The target was the flagellar protein FliS from Nostoc, which may be represented here by a single domain: MNDFTQTFLLRQEAQANLDNLVSNLQTIQTLLQEGQSPTIENIIKESIYLIEKIMPNLAFDNALKLTYLVRFLVNCLLDLETISSDTDKINQTIQEITIWHDTVITIFQSN
The binder was a nanobody of 117 residues, which entered the study with this sequence: QVQLVESGGGLVQSGDSLRLSCTASGRISRFLLMGWYRQAPGKRRELVADIYGNGIIVYADSVKGRFTISRDNTKDTVYLQMNSLKPEDTAVYYCNAIARGTYKQYWGKGTQVTVSS

The two are predicted to dock like this:
Amino acid sequence: MNDFTQTFLLRQEAQANLDNLVSNLQTIQTLLQEGQSPTIENIIKESIYLIEKIMPNLAFDNALKLTYLVRFLVNCLLDLETISSDTDKINQTIQEITIWHDTVITIFQSN
Amino acid sequence: QVQLVESGGGLVQSGDSLRLSCTASGRISRFLLMGWYRQAPGKRRELVADIYGNGIIVYADSVKGRFTISRDNTKDTVYLQMNSLKPEDTAVYYCNAIARGTYKQYWGKGTQVTVSS
């Protein structure tokens, strides 16, 4: 496999992981509004995995931003039961995910 | 269940180097990430450096080029090599780890680093 073919395949994989991360953030918001905690937990875990796959392809400044996103997602996962039982916390979490969703899109679209 | 023990802090002069160590009571290969935070008096705790299980390393902007994080899985230890220390680096440095699967967070008790001018 030559270097050009390998580089192209790595870029396609990185884009797919990004697309899935963006989609997962929106899905977490929808499920929080609907109260489906077991599904939310799995999607949060998948999102953390996707970030790990994406980070090697980023400049350090952007990788740092995604480190804060990982810690945000971990905190959501650990607090999920509490968040899901409190309407104010649901709304606050949805607002924070909206900010992260827009941040992730901006990081990758500016290239 | 998991204990993190920091060592290597102390009082040094501006421009000096220090090496911090964080030894875990279990295998560090089971962590999603390990890293270092610091907290100066009157300030919020801030990220210094993270090292992920997949090998990715991230630094705060304020320490890039001066600090190096590394790990030794055979000793279950993460290191922070701090070069060209500045008075602004004065803080309590905390080891942090997040377990895979459970995503539990673990914190060390911290080690003081003081940099005099």
């Amino acid at each position: 496999m030559n270097d050009f073919t390998q580089t192209f395949l790595l870029r396609q994989e990185a884009q797919a992981n990004l697309d899935n991360l963006v989609s997962n953030l929106q899905t977490i918001q929808t499920l929080l509004q609907e109260g489906q905690s077991p599904t939310i937990e799995n999607i949060i875990k998948e999102s953390i995995y996707l970030i790990e796959k994406i980070m090697p392809n980023l400049a350090f400044d952007n990788a740092l931003k995604l480190t804060y996103l990982v810690r945000f997602l971990v905190n959501c996962l650990l607090d999920l039961e509490t968040i899901s039982s409190d309407t104010d916390k649901i709304n606050q979490t949805i607002q924070e995910i909206t900010i992260w969703h827009d941040t992730v899109i901006t990081i990758f679209q500016s290239n | 269940q998991v204990q993190l023990v920091e060592s290597g802090g102390g009082l040094v002069q501006s421009g000096d180097s220090l090496r911090l160590s964080c030894t875990a009571s279990g295998r560090i290969s089971r962590f999603l990430l390990m890293g270092w935070y610091r907290q100066a008096p009157g300030k919020r705790r801030e990220l210094v450096a993270d090292i992920y299980g997949n090998g990715i390393i991230v630094y705060a902007d304020s320490v890039k080029g001066r600090f190096t994080i590394s790990r030794d899985n055979t000793k279950d230890t993460v290191y922070l090599q701090m070069n060209s220390l500045k008075p602004e680096d004065t803080a309590v440095y905390y080891c942090n780890a997040i377990a895979r699967g459970t995503y539990k967070q673990y914190w060390g008790k911290g080690t003081q680093v003081t940099v005099s001018s």

Whether a mutation strengthened, weakened or preserved binding was judged by computation alone, as were all structures; nothing was measured. Residues are numbered sequentially along each chain.

The site on the target was a helical surface. Its center was largely nonpolar, with M55, L64, V70, V74 and L77 exposed beside the polar T67 and the aromatic Y68. Charged residues interrupted it, notably E52, R71 and K45. In the modelled starting complex, the binder's Y52 packed on M55, T67 and V70, its D50 formed a salt bridge with R71, and its R100 formed another with E52. L32, I98 and Y103 added nonpolar or aromatic contacts. This design served as the first template.

The first design carried Y52R, in CDR2. It was expected to fall far short of the template in binding the target. Y52 had packed on M55, T67 and V70, whereas the model gave no reliable placement for R52. A likely reason is that a charged side chain suits this largely nonpolar patch less well than an aromatic ring. The template was retained.

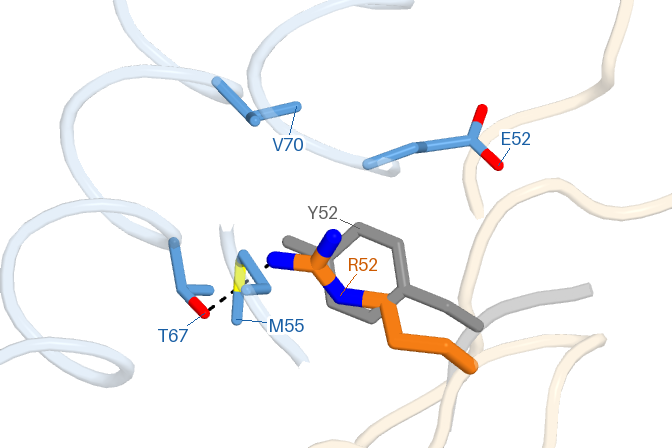
Close-up of Y52R, with the old side chain in gray, the new one in orange and target residues E52, M55, T67 and V70 in blue. In every panel, a dashed line is a polar contact in that particular model; the discussion ignores those that don't recur across predictions.

I57N, also in CDR2, was made on the same template. It seemed, by prediction, to leave complex formation with the target essentially unaffected. I57 had made only marginal contact with F60 of the target, and N57 made similarly slight contact with L64. With so little contact on either side of the change, position 57 probably contributed little. The mutation was not carried forward.

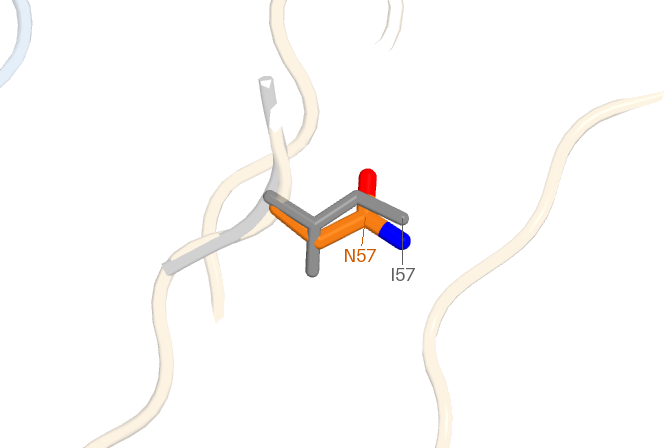
Close-up of I57N, with the old binder laid onto the new pose and no target residue close enough to be drawn.

The next design carried V58I, a small enlargement of a nonpolar CDR2 side chain. With this mutation applied, predicted binding stayed about flat. Both V58 and I58 packed on L64 of the target, so the similar result probably reflects their shared nonpolar character. The template again stood.

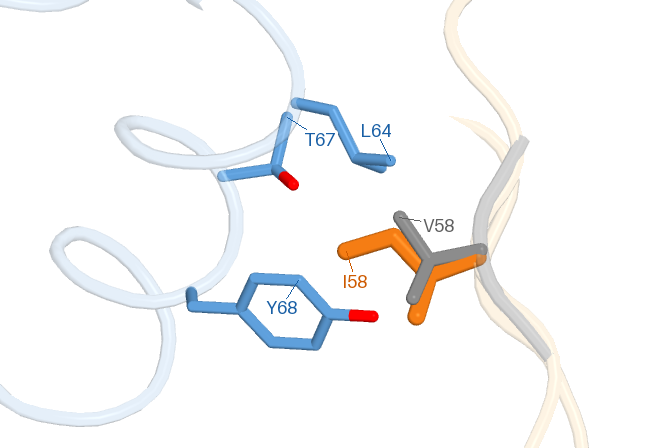
Close-up of V58I, with the old binder laid onto the new pose and target residues L64, T67 and Y68 drawn.

L32R in CDR1 and V58S in CDR2 were then combined. Per the model, binding moved sharply downward relative to the template. L32 had packed on I48 and E52, and V58 on L64; neither replacement could be placed with confidence. Both mutations removed nonpolar side chains from nonpolar contacts, which may explain the loss, but their separate shares could not be determined. Neither was kept.

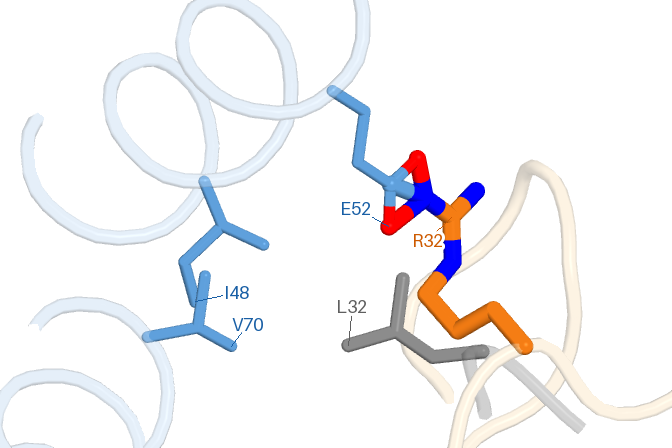
Close-up of L32R, with target residues I48, E52 and V70 drawn.

I98D placed an acid in CDR3. The variant was expected to fall short of the template in binding the target. I98 had packed on V74, a nonpolar residue, while the position of D98 was uncertain in the model. A charged carboxylate is a poor substitute for an aliphatic side chain against valine, the probable reason for the decline. I98 was retained.

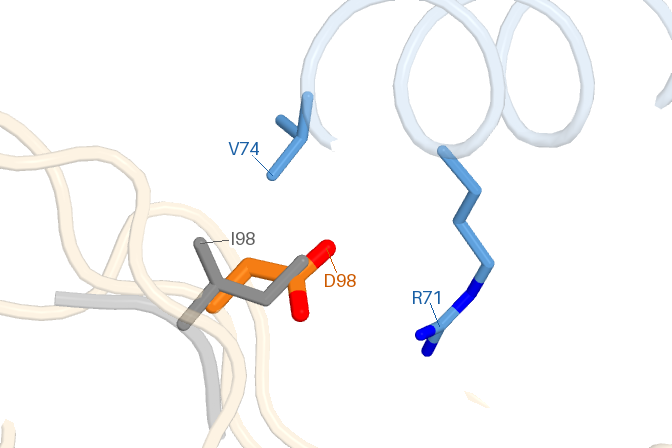
Close-up of I98D, with target residues R71 and V74 drawn.

Y52S and N54L were introduced together in CDR2. Relative to the template, the pair seemed to disfavor complex formation in the prediction. Y52 had supplied packing on M55, T67 and V70, and N54 had only grazed E52; the new pose was too uncertain to assign contacts to S52 or L54. The small serine offers far less surface than tyrosine, a plausible source of the loss, although N54L was not tested separately. The template did not change.

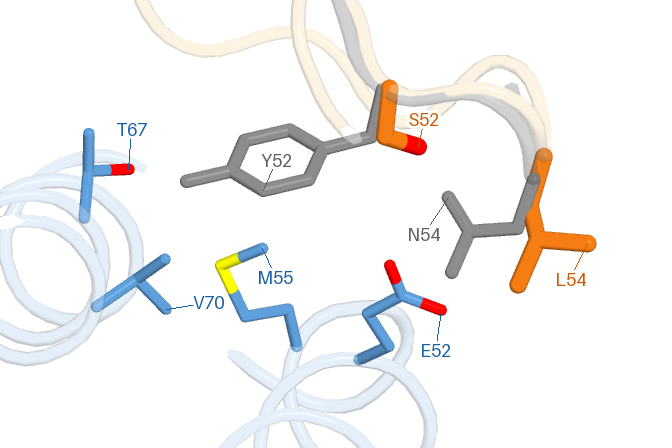
Close-up of Y52S and N54L, with the variant laid onto the earlier design's pose and target residues E52, M55, T67 and V70 drawn.

Another pair joined L32R in CDR1 to D50L in CDR2. With both applied, binding was predicted to go down by a large margin. The template had L32 packed on I48 and E52, and D50 in a salt bridge with R71. No dependable contacts could be assigned to either new residue. Leucine cannot replace the charge of D50 opposite R71, which may have contributed, but the design did not separate this from the effect of R32. Both mutations were set aside.

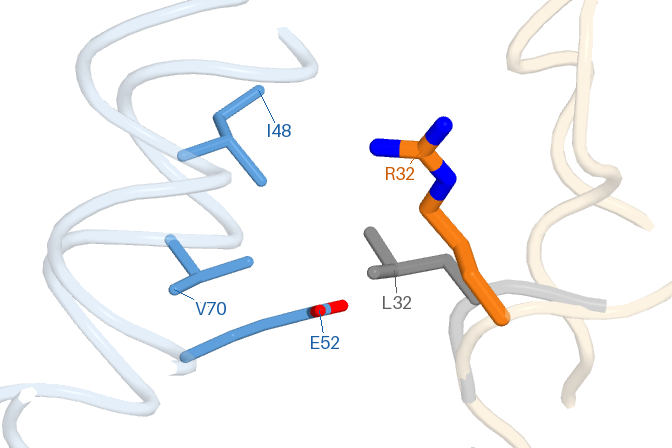
Close-up of L32R, with the variant laid onto the earlier design's pose and target residues I48, E52 and V70 drawn.

Y52R was next combined with V58I. Per the model, binding fell far below that of the template. The packing of Y52 on M55, T67 and V70 and that of V58 on L64 had no confidently modelled replacement. Since V58I alone had been nearly neutral and Y52R alone strongly unfavorable, the loss of the tyrosine probably accounts for most of the result. The template was kept.

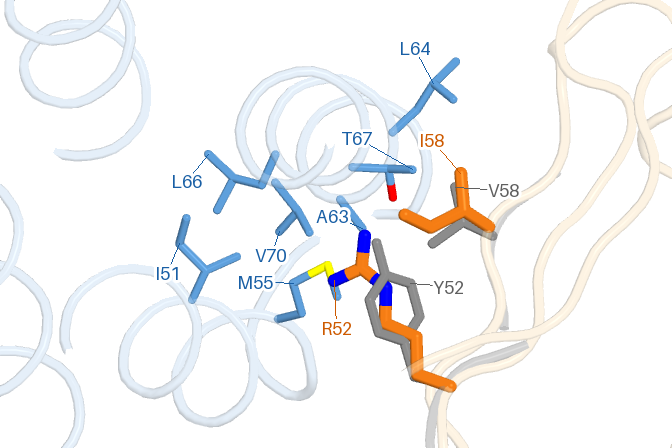
Close-up of Y52R and V58I, with the variant laid onto the earlier design's pose and target residues I51, M55, A63, L64, L66, T67 and V70 drawn.

L33E in CDR1 and T102Y in CDR3 formed the following design. It was expected to fall far short of the template in binding the target. L33 had packed on R71, while T102 had no steady contact with the target; neither new side chain was placed reliably. Glutamate could in principle attract R71, yet no such contact was established, and the contacts do not explain the size of the loss. Nor could the two mutations be judged apart. Neither was adopted.

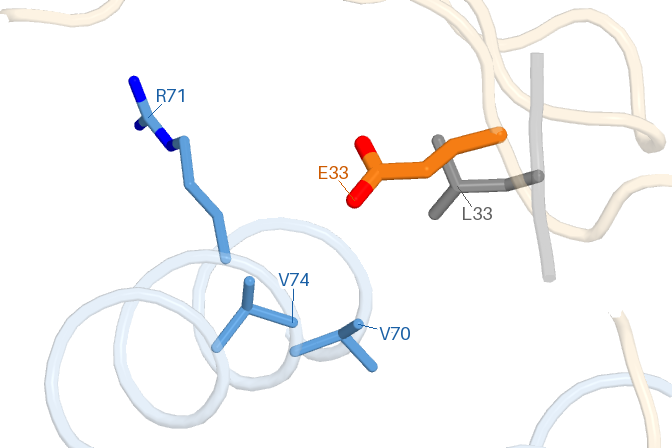
Close-up of L33E, with target residues V70, R71 and V74 drawn.

Y52L in CDR2 was paired with I98Y in CDR3. Relative to the template, the pair seemed to disfavor the predicted complex. Y52 had packed on M55, T67 and V70, and I98 on V74, but the contacts of L52 and Y98 remained unresolved. Leucine preserves nonpolar character without the aromatic ring or hydroxyl group of tyrosine, which may have mattered; the contribution of I98Y is unknown. The template stood.

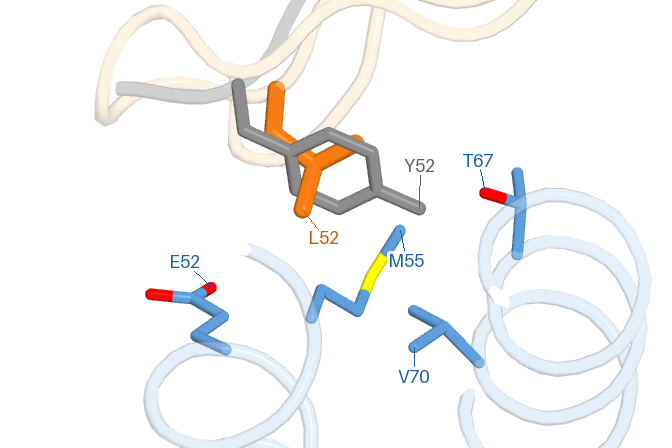
Close-up of Y52L, with target residues E52, M55, T67 and V70 drawn.

L33Y was then tested alone in CDR1. With it applied, binding was predicted to go up. L33 had packed on R71, whereas Y33 lay lightly against V70, R71 and V74. Elsewhere, L32 gained packing on V70 and L47 on R71, while Y37 lost its packing on R71, and Y52 and I56 lost theirs on M55. This mixed exchange does not clearly explain the gain. The design carrying Y33 became the new template.

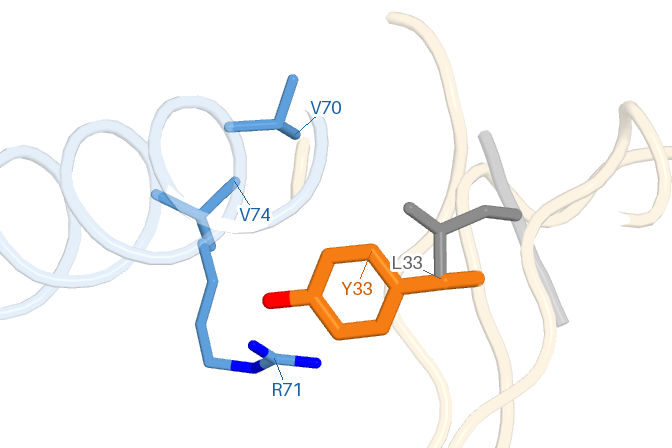
Close-up of L33Y, with target residues V70, R71 and V74 drawn.

On this template, I56T in CDR2 was combined with A99D in CDR3. Per the model, binding moved upward relative to the template. I56 had packed on A63, L64 and T67; T56 packed on M55 instead, and position 99 lacked a steady target contact before and after. The binder also shifted its pose. Y37 regained packing on R71, L47 packed on Y68, and D50 gained a hydrogen bond to T67, although L32, Y52 and V58 each lost a contact. The added polar contact of D50 may have helped, but the credit cannot be divided between the mutations. Both were carried forward.

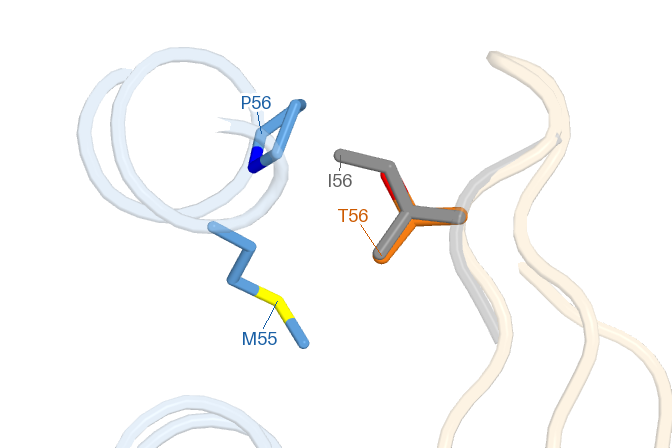
Close-up of I56T, with the old binder laid onto the new pose and target residues M55 and P56 drawn.

R100S, in CDR3, was made on the updated template. The variant was expected to fall far short of it in binding the target. R100 had formed a salt bridge with E52, while S100 made no steady contact with the target. Loss of the positive charge opposite this acid is the likely cause. R100 was retained.

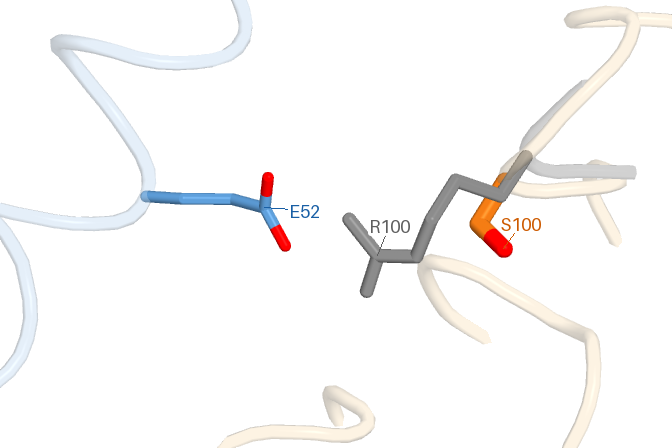
Close-up of R100S, with target residue E52 drawn.

Y33Q returned attention to CDR1. Relative to the template, it seemed to favor complex formation with the target, again by prediction. Y33 had packed on V70 and R71, whereas Q33 made only light contact with T67, V70 and R71. At the same time, N96 in CDR3 gained a hydrogen bond to R71, a polar interaction that may have offset the reduced packing. Q33 was incorporated into the template.

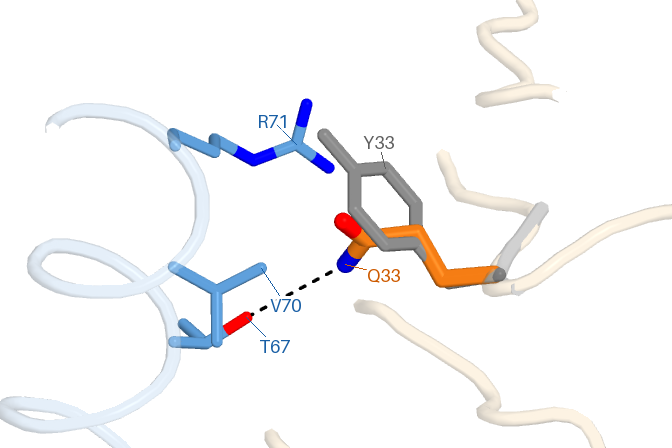
Close-up of Y33Q, with target residues T67, V70 and R71 drawn.

D50S was tested next in CDR2. With this mutation applied, binding was predicted to go down. D50 had held both a hydrogen bond to T67 and a salt bridge with R71; S50 merely brushed T67. Q105 gained packing on V74, but this evidently did not compensate in the prediction. Serine has no charge with which to pair with R71, the probable reason for the loss. D50 was kept.

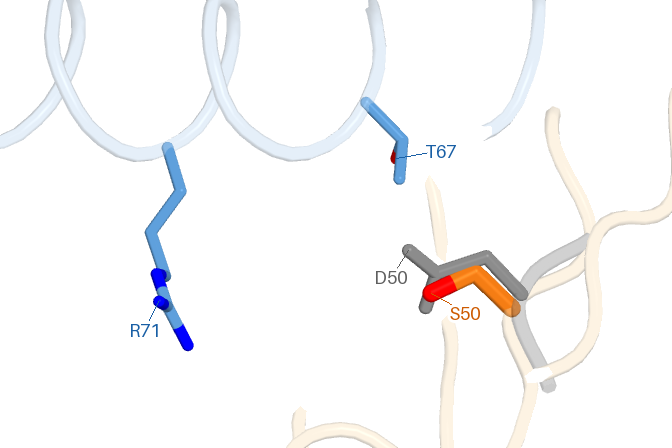
Close-up of D50S, with target residues T67 and R71 drawn.

Y52V provided another single substitution at position 52. Per the model, binding moved far downward relative to the template. Y52 had packed on M55, T67 and V70 and formed a hydrogen bond to T67, but V52 packed only on M55. Q33 gained packing on V70 and a hydrogen bond to R71, while D50 exchanged its hydrogen bond to T67 for packing. Valine is smaller than tyrosine and lacks its hydroxyl group, which fits the contacts lost. The template was unchanged.

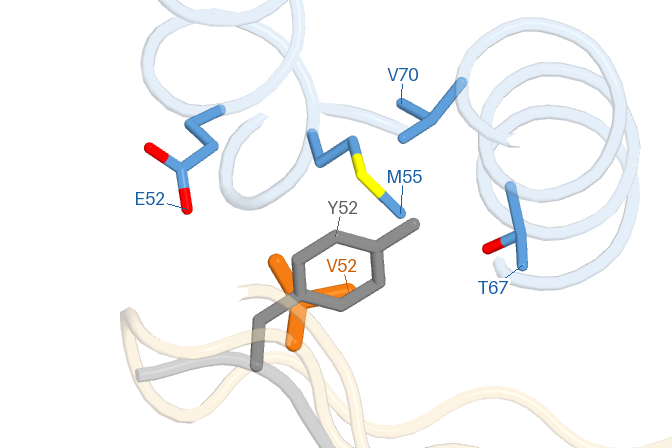
Close-up of Y52V, with target residues E52, M55, T67 and V70 drawn.

Q33L in CDR1 was combined with N96E in CDR3, restoring the original residue at position 33. The variant was expected to surpass the template in binding the target. Q33 had touched T67, V70 and R71 lightly, whereas L33 packed on R71. The hydrogen bond from N96 to R71 gave way to a salt bridge from E96, and Q105 gained packing on V74. The opposite charges of E96 and R71 may have contributed, but the effect was not isolated from that of L33. Both mutations entered the template.

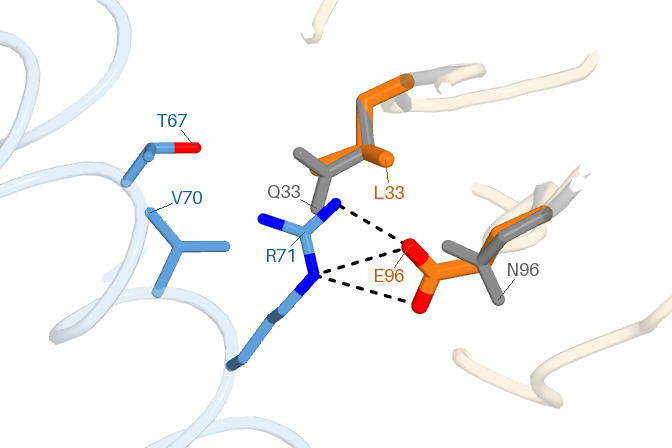
Close-up of Q33L and N96E, with target residues T67, V70 and R71 drawn.

Y52R was then paired with E96N, which reversed the recent change in CDR3. Relative to the template, the pair seemed to disfavor the predicted complex strongly. R52 retained packing on M55 but lost the contacts of Y52 with T67 and V70, including the hydrogen bond to T67. N96 made a hydrogen bond to R71 in place of the salt bridge from E96. The loss of the aromatic side chain probably contributed, as Y52R had been unfavorable alone; the share due to E96N remained unresolved. Neither mutation was kept.

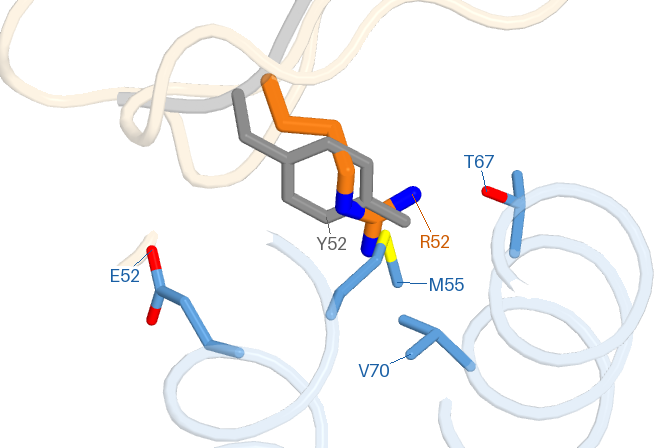
Close-up of Y52R, with target residues E52, M55, T67 and V70 drawn.

D50Y in CDR2 and Q105S in CDR3 were also tested together. With both applied, binding was predicted to go down. Y50 packed on T67 and formed a hydrogen bond to R71, but the salt bridge of D50 was gone. S105 replaced the packing of Q105 on V74 with a hydrogen bond to R71, while L33 and Y37 lost their contacts with that arginine. Loss of the negative charge at position 50 may be responsible, although Q105S was not tested alone. The template was retained.

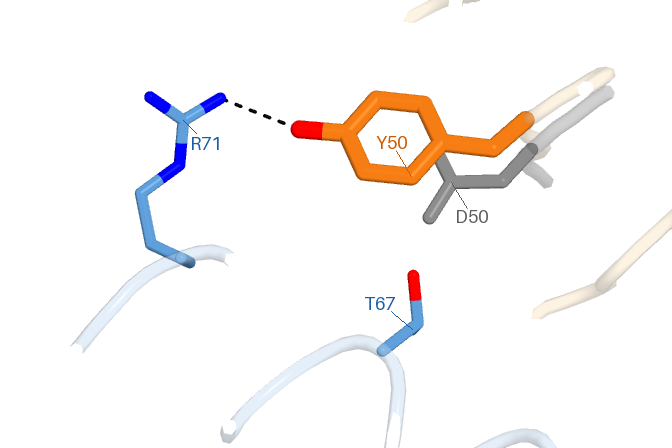
Close-up of D50Y, with target residues T67 and R71 drawn.

The best design overall was therefore the one that had gained Q33L and N96E, with this sequence: QVQLVESGGGLVQSGDSLRLSCTASGRISRFLLMGWYRQAPGKRRELVADIYGNGTIVYADSVKGRFTISRDNTKDTVYLQMNSLKPEDTAVYYCEAIDRGTYKQYWGKGTQVTVSS

It differed from the starting design by I56T, N96E and A99D, and was predicted to bind far better. In its confidently modelled interface, D50 and E96 both formed salt bridges with R71, and R100 formed one with E52. Y52 packed on M55, T67 and V70 and made a hydrogen bond to T67. One blemish remained: D61 of the binder lay close to D61 of the target, a pairing of like charges.

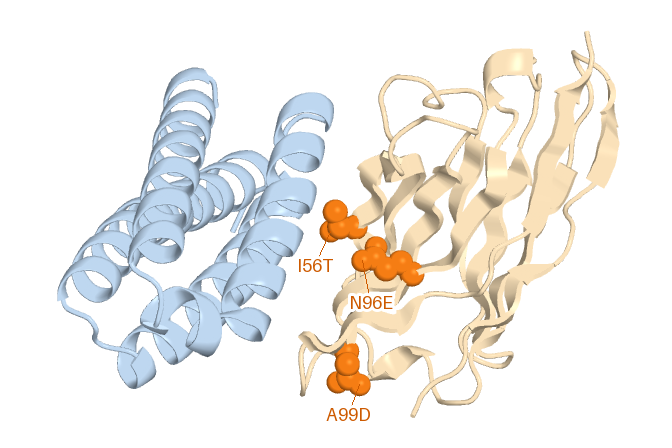
The whole final complex, with the target in pale blue, the binder in pale orange and the side chains that differ from the start shown as orange spheres.

Taken together, the predictions favor a binder that presents an aromatic side chain to the nonpolar patch and places charges precisely around it. Position 52 carried the clearest requirement. Tyrosine served M55, T67 and V70, and arginine and valine were each strongly unfavorable alone; serine and leucine also accompanied losses, though only in pairs. Position 50 favors an acid facing R71, since serine alone weakened predicted binding and the paired changes to leucine and tyrosine pointed the same way. Position 100 favors a basic residue facing E52, with serine the only replacement tried.

A nonpolar residue is favored at position 98 against V74, where aspartate was unfavorable; tyrosine there was tested only alongside Y52L. Position 58 accepted valine or isoleucine beside L64. Leucine at position 32 appears worth keeping near I48 and E52, but arginine there was never tested alone. Position 33 was more permissive: leucine, tyrosine and glutamine all occurred in successful templates, while glutamate accompanied a large loss in a paired design. Glutamate at position 96 is a promising partner for R71, and threonine at position 56 a reasonable neighbor for M55, although neither was isolated. Changes to avoid are therefore the loss of Y52, the removal of the charges at positions 50 and 100, and the placement of an acid against V74.